Q: What surface does this 72-residue minibinder cover? Its target is a DUF2505 domain-containing protein from Myxococcota.

Target: MAKFTLKNIFETDKDTFWAKVFFDEEYNRRLYLEALGFKGYELLELKELPGGVRTRRIRTEPKSEAPAVVTKLIGGDISYTEEGRWDPSTGIWKYTITTSKLSDKISIAGTFWVEPRGDKRIERICENDIQVKIFGVGGTVEGFIEKTTRDSYAKTEAFTNAFIREKGL

Starting binder: MSSRRRLERLRRRARRGFSDEARRARELTEEELEELLEEFKEEDEELVEVVIAMAMFGSAEEVKWFIFALKQ

This is the structural model for those sequences.
């Protein structure tokens, strides 16, 4: 079980972040395909429910760095399906990620929210919860997921702030 | 060697650190990796699942290190 907190600084306000950045299709497509280098991104579903609650499902395809023989062993495409729910009464986004392989052994979940840190400045606080149920090596795989998540969050911060500036947000 | 013993050995080695084995693992050829993976596949499909889990999230060097260390 790996639980860790990541923080980002975004140069916008809370209302703008939720209204014009986080759920924006151009933002998400460019985040995954351009900033994170994924080979696939697809919005599966975006719903608005009573009370202003929003749910979203997306499918993404990371770019594999594994040796060719290992990629062949996997025998198919690797993809992630992220499902999440945002509740405007709490300001919290809660999500899970299901992997296309080993979904019965890999659990990836988290929550995040934003806090004001001055004029046009918010801090996003993300609490991640990762569990890999593989005897003997689950902690090692969890460590790789944590490292990859930390690296992705750094790229996300840089891209998000560039997007905010580009759009005048 | 049983898959349980391999995994227990790997867990102990992971706690000690990986620097010496990382350099040696980098030198593994694709052919050598394929041979090791076939050995794991014949021994226990759980070893293959472990390799897949590492490959989903690790760099190429980390995956090669893992395969090398698992063989030890």
């Amino acid at each position: 079980m790996a639980k860790f907190t990541l923080k980002n600084i975004f140069e916008t306000d809370k209302d703008t972040f939720w209204a014009k950045v986080f759920f924006d299709e151009e933002y998400n497509r460019r985040l995954y395909l351009e900033a994170l280098g994924f080979k696939g991104y697809e919005l599966l579903e975006l719903k608005e429910l009573p009370g202003g609650v929003r749910t979203r499902r997306i499918r993404t395809e990371p770019k594999s760095e594994a040796p060719a023989v290992v990629t062949k062993l996997i025998g198919g495409d690797i993809s992630y399906t992220e499902e999440g729910r945002w509740d405007p009464s709490t300001g919290i986004w809660k999500y899970t990620i299901t992997t296309s392989k080993l979904s019965d052994k890999i659990s990836i979940a988290g929550t995040f929210w934003v806090e004001p840190r001055g004029d046009k400045r918010i801090e996003r606080i993300c609490e991640n919860d990762i569990q890999v149920k593989i005897f003997g090596v689950g902690g090692t795989v969890e460590g790789f997921i944590e490292k990859t998540t930390r690296d992705s969050y750094a790229k996300t911060e840089a891209f998000t702030n560039a997007f905010i500036r580009e759009k005048g947000l | 060697m049983s898959s349980r013993r391999r995994l227990e050995r790997l867990r102990r080695r992971a706690r000690r650190g990986f620097s010496d084995e990382a350099r040696r693992a980098r030198e593994l050829t694709e052919e050598e990796l394929e041979e090791l993976l076939e050995e794991f596949k014949e021994e226990d499909e759980e070893l293959v699942e472990v390799v897949i889990a590492m490959a989903m999230f690790g760099s190429a060097e980390e995956v090669k290190w893992f395969i090398f260390a698992l063989k030890q």

A: A largely hydrophobic patch of helices, loops and strands, with a few lysines. Every structure and binding effect here, however believable, is computed rather than measured.

Q: How does the binder fare with p.Glu49Leu?

A: It takes a predicted loss. Glu49 lies against target Leu102 and forms a salt bridge with target Lys105, which leucine cannot do. The candidate's placement is too uncertain to describe new contacts.

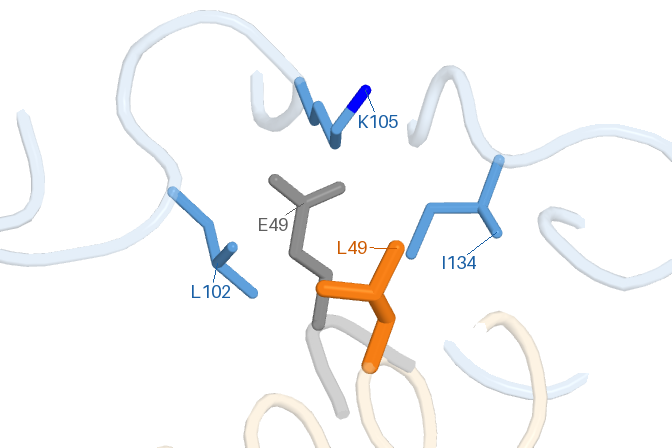
Binder p.Glu49Leu with target Leu102, Lys105 and Ile134, showing the old side chain in gray, the new in orange and target residues in blue. These views use one predicted model apiece and draw its polar contacts as dashes; only those that persist from model to model count as bonds in the text.

Q: And p.Glu49Gln?

A: Essentially no predicted change, so Glu49 stays. Glutamine meets both target residues without the salt bridge, suggesting that polarity matters more here than charge.

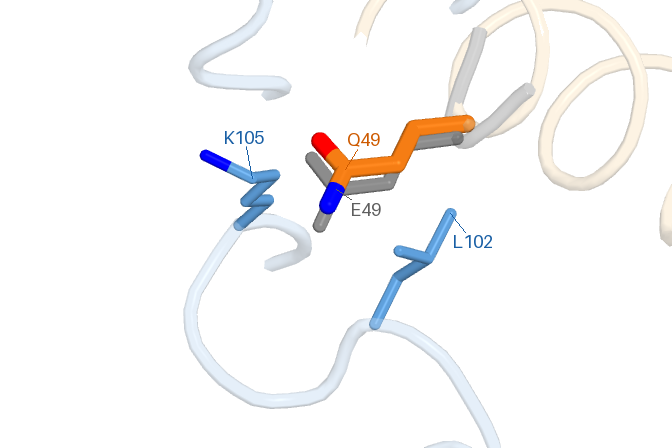
Binder p.Glu49Gln with target Leu102 and Lys105.

Q: What about p.Leu7Ser with p.Phe57Val?

A: A predicted loss. Leu7 normally touches target Val137, while Phe57 rests against target Tyr80 and Ile145. Smaller replacements may sacrifice hydrophobic contact, but the new arrangement is uncertain, and neither substitution can be blamed alone.

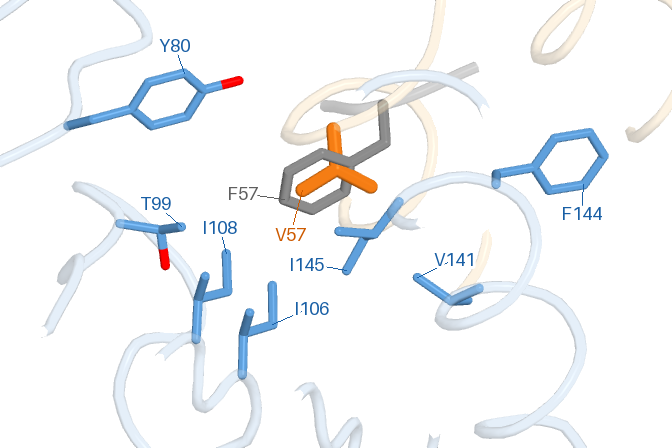
Binder p.Phe57Val amid target residues including Tyr80, Ile108 and Ile145.

Q: What does p.Glu8Leu do?

A: It brings a predicted gain and becomes the best design so far. Glu8 has no lasting contact, whereas leucine meets target Phe135, probably helping to bury its ring. Binder Glu62 also gains a salt bridge to target Lys147.

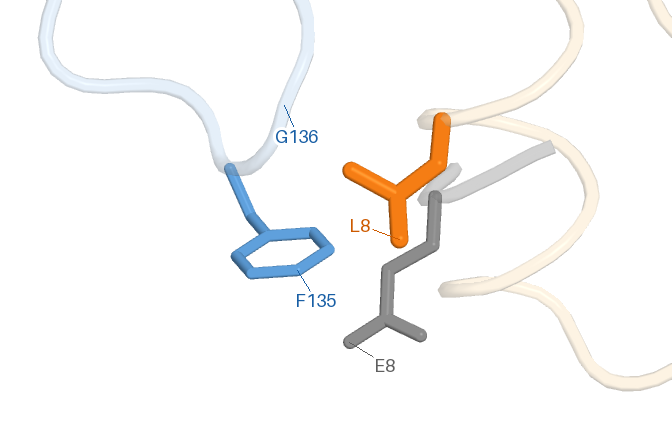
Binder p.Glu8Leu with target Phe135 and Gly136.

Q: On that background, how about p.Arg4Leu?

A: The predicted loss is large. Arg4 lies against target Phe135, which leucine only grazes, and binder Leu7 and Leu8 lose that ring too. Arginine's long side chain may hold this cluster together.

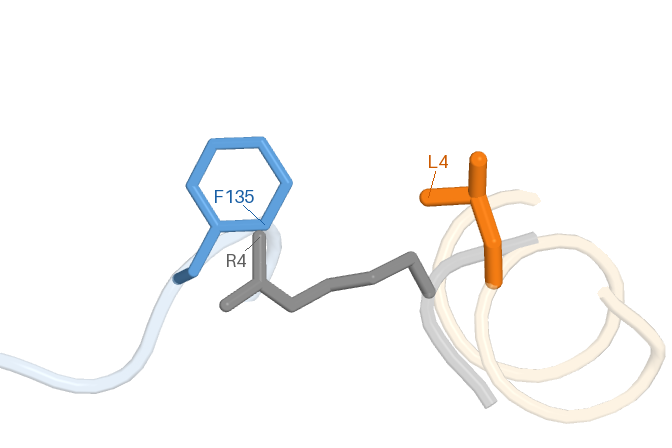
Binder p.Arg4Leu with target Phe135.

Q: And p.Arg4Glu?

A: Another large predicted loss. Glutamate still reaches target Phe135, yet binder Leu7 and Leu8 again lose it. Contact alone seems insufficient; arginine's flat, positive tip may particularly suit an aromatic ring.

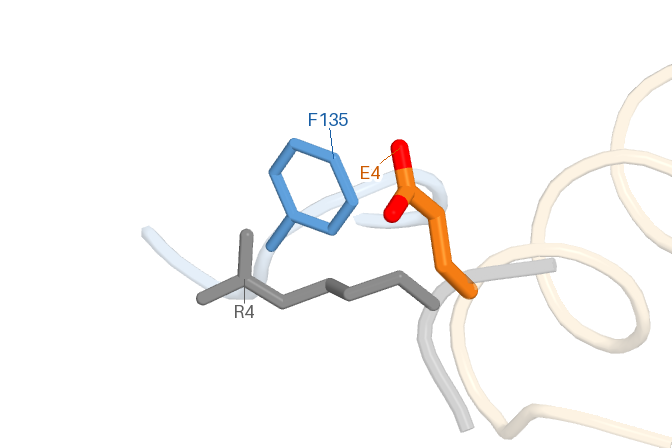
Binder p.Arg4Glu with target Phe135.

Q: What happens with p.Glu46Leu?

A: The prediction stays about level, so Glu46 remains. Its hydrogen bond to the backbone of target Phe135 gives way to a faint touch on target Ile134. A contact between binder Ala53 and target Val141 appears, perhaps compensating.

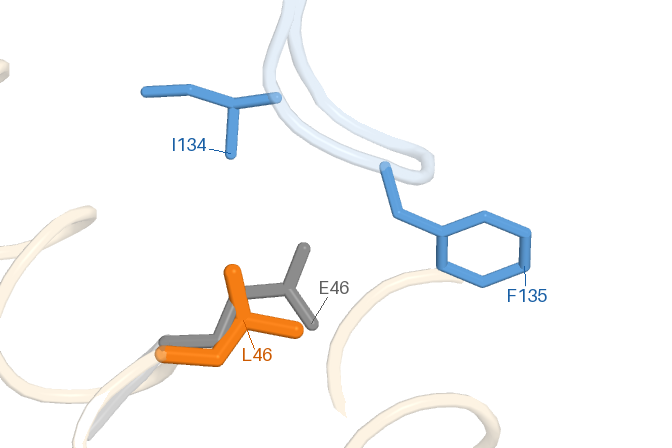
Binder p.Glu46Leu with target Ile134 and Phe135.

Q: How does p.Ala60Gln compare?

A: It is roughly neutral in prediction and is not kept. Alanine touches target Glu65 and glutamine instead touches target Pro67, apparently an even trade along one loop.

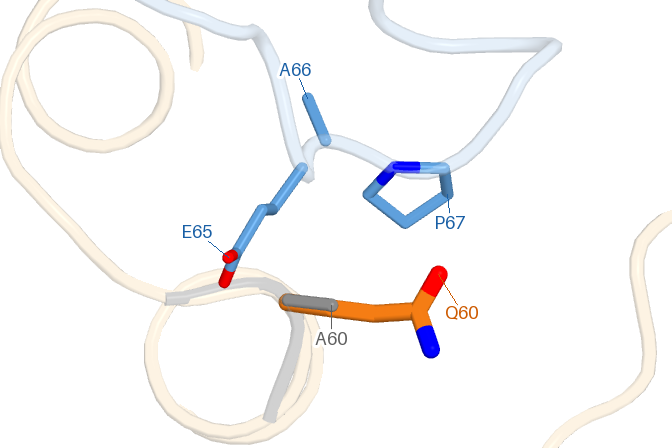
Binder p.Ala60Gln with target Glu65, Ala66 and Pro67.

Q: What about p.Val63Ala?

A: This candidate shows a predicted loss. Valine fits against target Pro67 and Val70, while alanine hardly reaches the proline. Binder Leu33 and Leu37 also lose contacts, so the branched side chain probably supports a wider nonpolar patch.

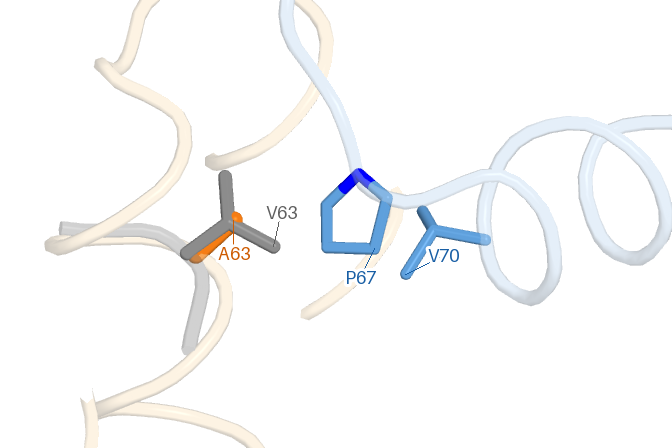
Binder p.Val63Ala with target Pro67 and Val70.

Q: And p.Phe66Val?

A: A predicted gain, carried forward with Leu8. Phenylalanine contacts target Thr140 and Phe144, yet valine has no persistent partner on the target. Elsewhere, binder Val50 shifts from target Val137 to Ile134. The contacts do not readily explain the gain.

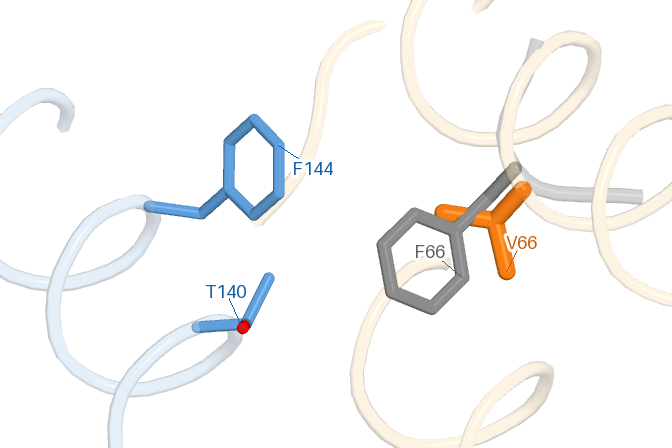
Binder p.Phe66Val with target Thr140 and Phe144.

Q: What comes of p.Glu30Asp with p.Ser59Thr?

A: Together they give a predicted gain and join the best design so far. Glu30 touches target Pro67 and Ala68 and hydrogen-bonds to the backbone of target Ala68 and Val69; the shorter aspartate simply rests on Val69. Binder residue 59 skims target Glu65 either way. These contacts offer no clear reason, and neither substitution can take sole credit.

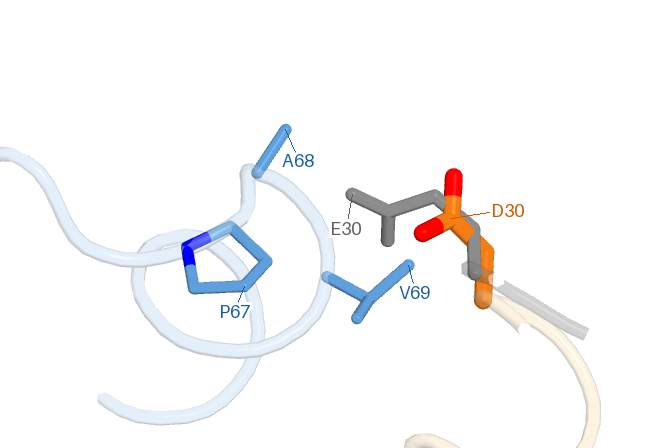
Binder p.Glu30Asp with target Pro67, Ala68 and Val69.

Q: How does p.Leu7Val fare?

A: It causes a large predicted loss. Leucine spans target Phe135 and Val137, whereas valine meets Phe135 and Gly136. Binder Leu10 also loses target Val137. Valine may be too short for this site despite being hydrophobic.

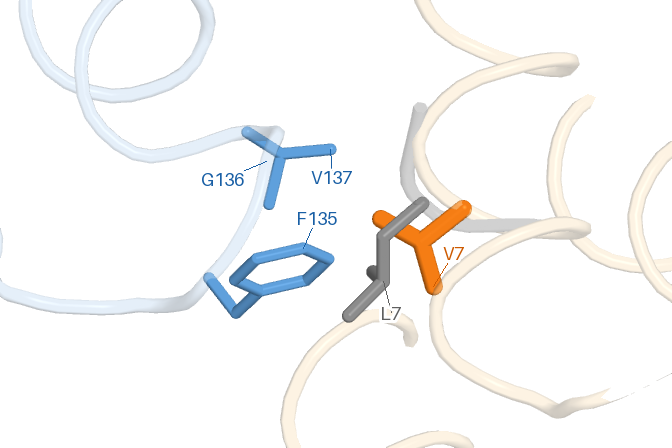
Binder p.Leu7Val with target Phe135, Gly136 and Val137.

Q: What about p.Arg11Ala with p.Ala14Met?

A: The pair yields a predicted loss. Both original residues only brush the target; Ala11 now sits on target Val137, and Met14 on target Thr140 and Phe144. However, binder Val50 loses target Ile134, and binder Ala55 loses its backbone hydrogen bond to target Ser64. The added packing may disturb the fit elsewhere.

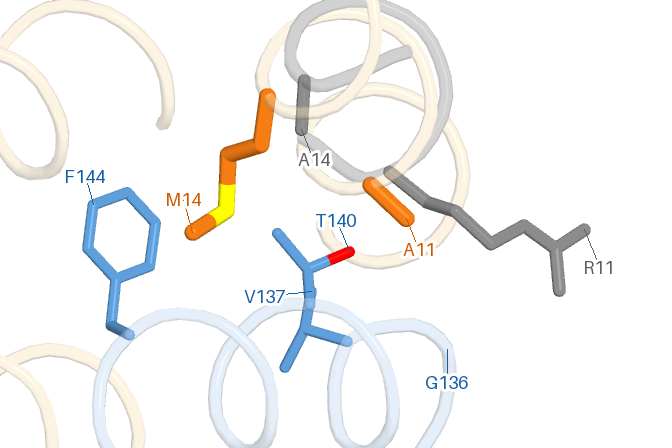
Binder p.Arg11Ala and p.Ala14Met with target Gly136, Val137, Thr140 and Phe144.

Q: And p.Arg11Ala with p.Val48Phe?

A: Predicted binding is about unchanged, and neither is kept. Ala11, like arginine, only grazes target Gly136, Val137 and Thr140. Phe48 reaches target Ile74 where valine has no stable contact, but binder Trp65 loses target Phe144, possibly offsetting that.

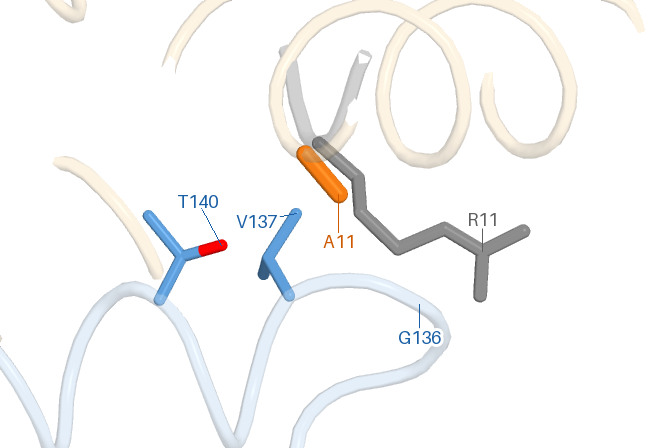
Binder p.Arg11Ala with target Gly136, Val137 and Thr140.

Q: What does p.Leu7Asn do?

A: A large predicted loss follows. Asparagine touches target Gly136 and Val137 but swaps leucine's packing on target Phe135 for a hydrogen bond to its backbone. Binder Leu8 loses Phe135 too. A polar bond seems a poor exchange for covering the ring.

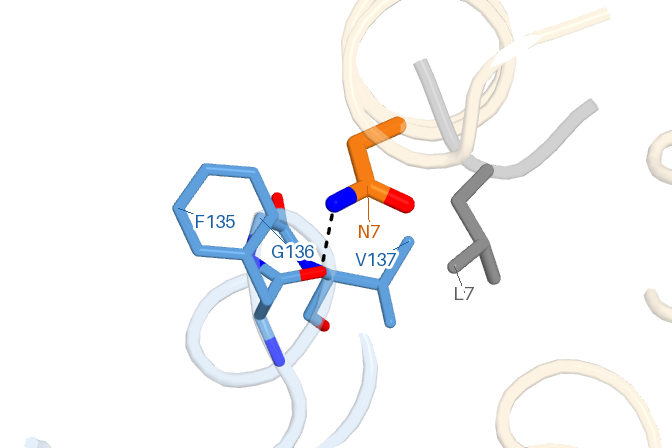
Binder p.Leu7Asn with target Phe135, Gly136 and Val137.

Q: And p.Lys41Arg?

A: No appreciable predicted change, so Lys41 stays. Lysine has no regular partner on the target, while arginine hydrogen-bonds to the backbone of target Leu73. Competition from water may leave that bond worth little.

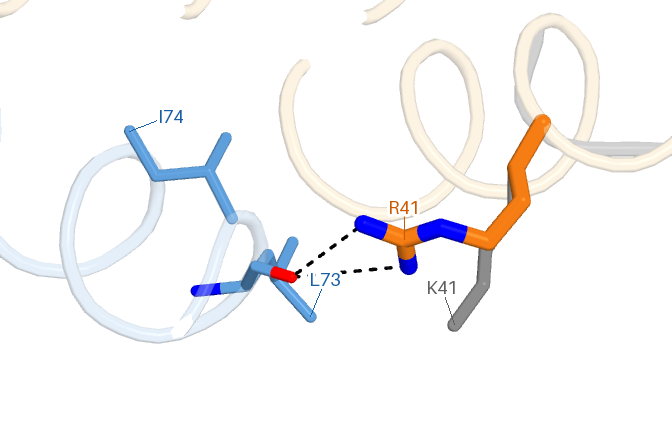
Binder p.Lys41Arg with target Leu73 and Ile74.

Q: Which design is best overall?

A: The one carrying p.Glu8Leu, p.Glu30Asp, p.Ser59Thr and p.Phe66Val, with a large predicted gain over the start and a confidently modelled interface.

Its sequence: MSSRRRLLRLRRRARRGFSDEARRARELTDEELEELLEEFKEEDEELVEVVIAMAMFGTAEEVKWVIFALKQ

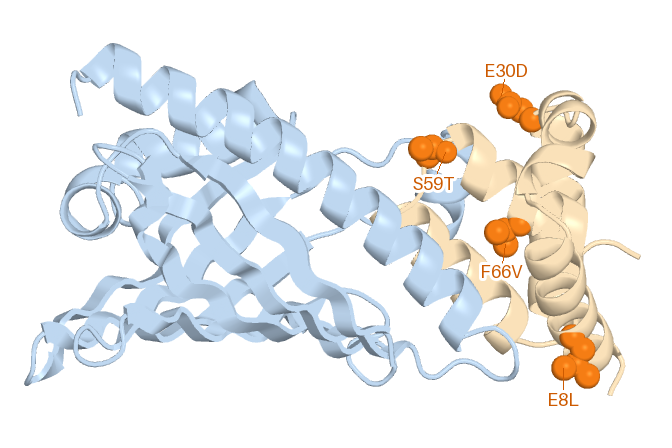
The final complex, with the target in pale blue, the binder in pale orange and side chains that differ from the start as orange spheres.

Q: What does this target want from a binder?

A: The predictions favor enclosing target Phe135 with binder Arg4, Leu7 and Leu8, with Leu7 also reaching target Val137. They prefer valine to alanine at binder position 63, against target Pro67 and Val70, and a polar residue at position 49, beside target Lys105. Binder Met56 and Phe57 supply hydrophobic packing around target Tyr80, though neither is tested alone. Valine is favored over phenylalanine at binder position 66, and Asp30 and Thr59 are favored as a pair, for unclear reasons.

They disfavor replacing binder Arg4 with leucine or glutamate, making position 7 shorter or polar, and combining Ala11 with Met14. An added contact or hydrogen bond is no assurance of a predicted gain, especially when packing on target Phe135 is lost.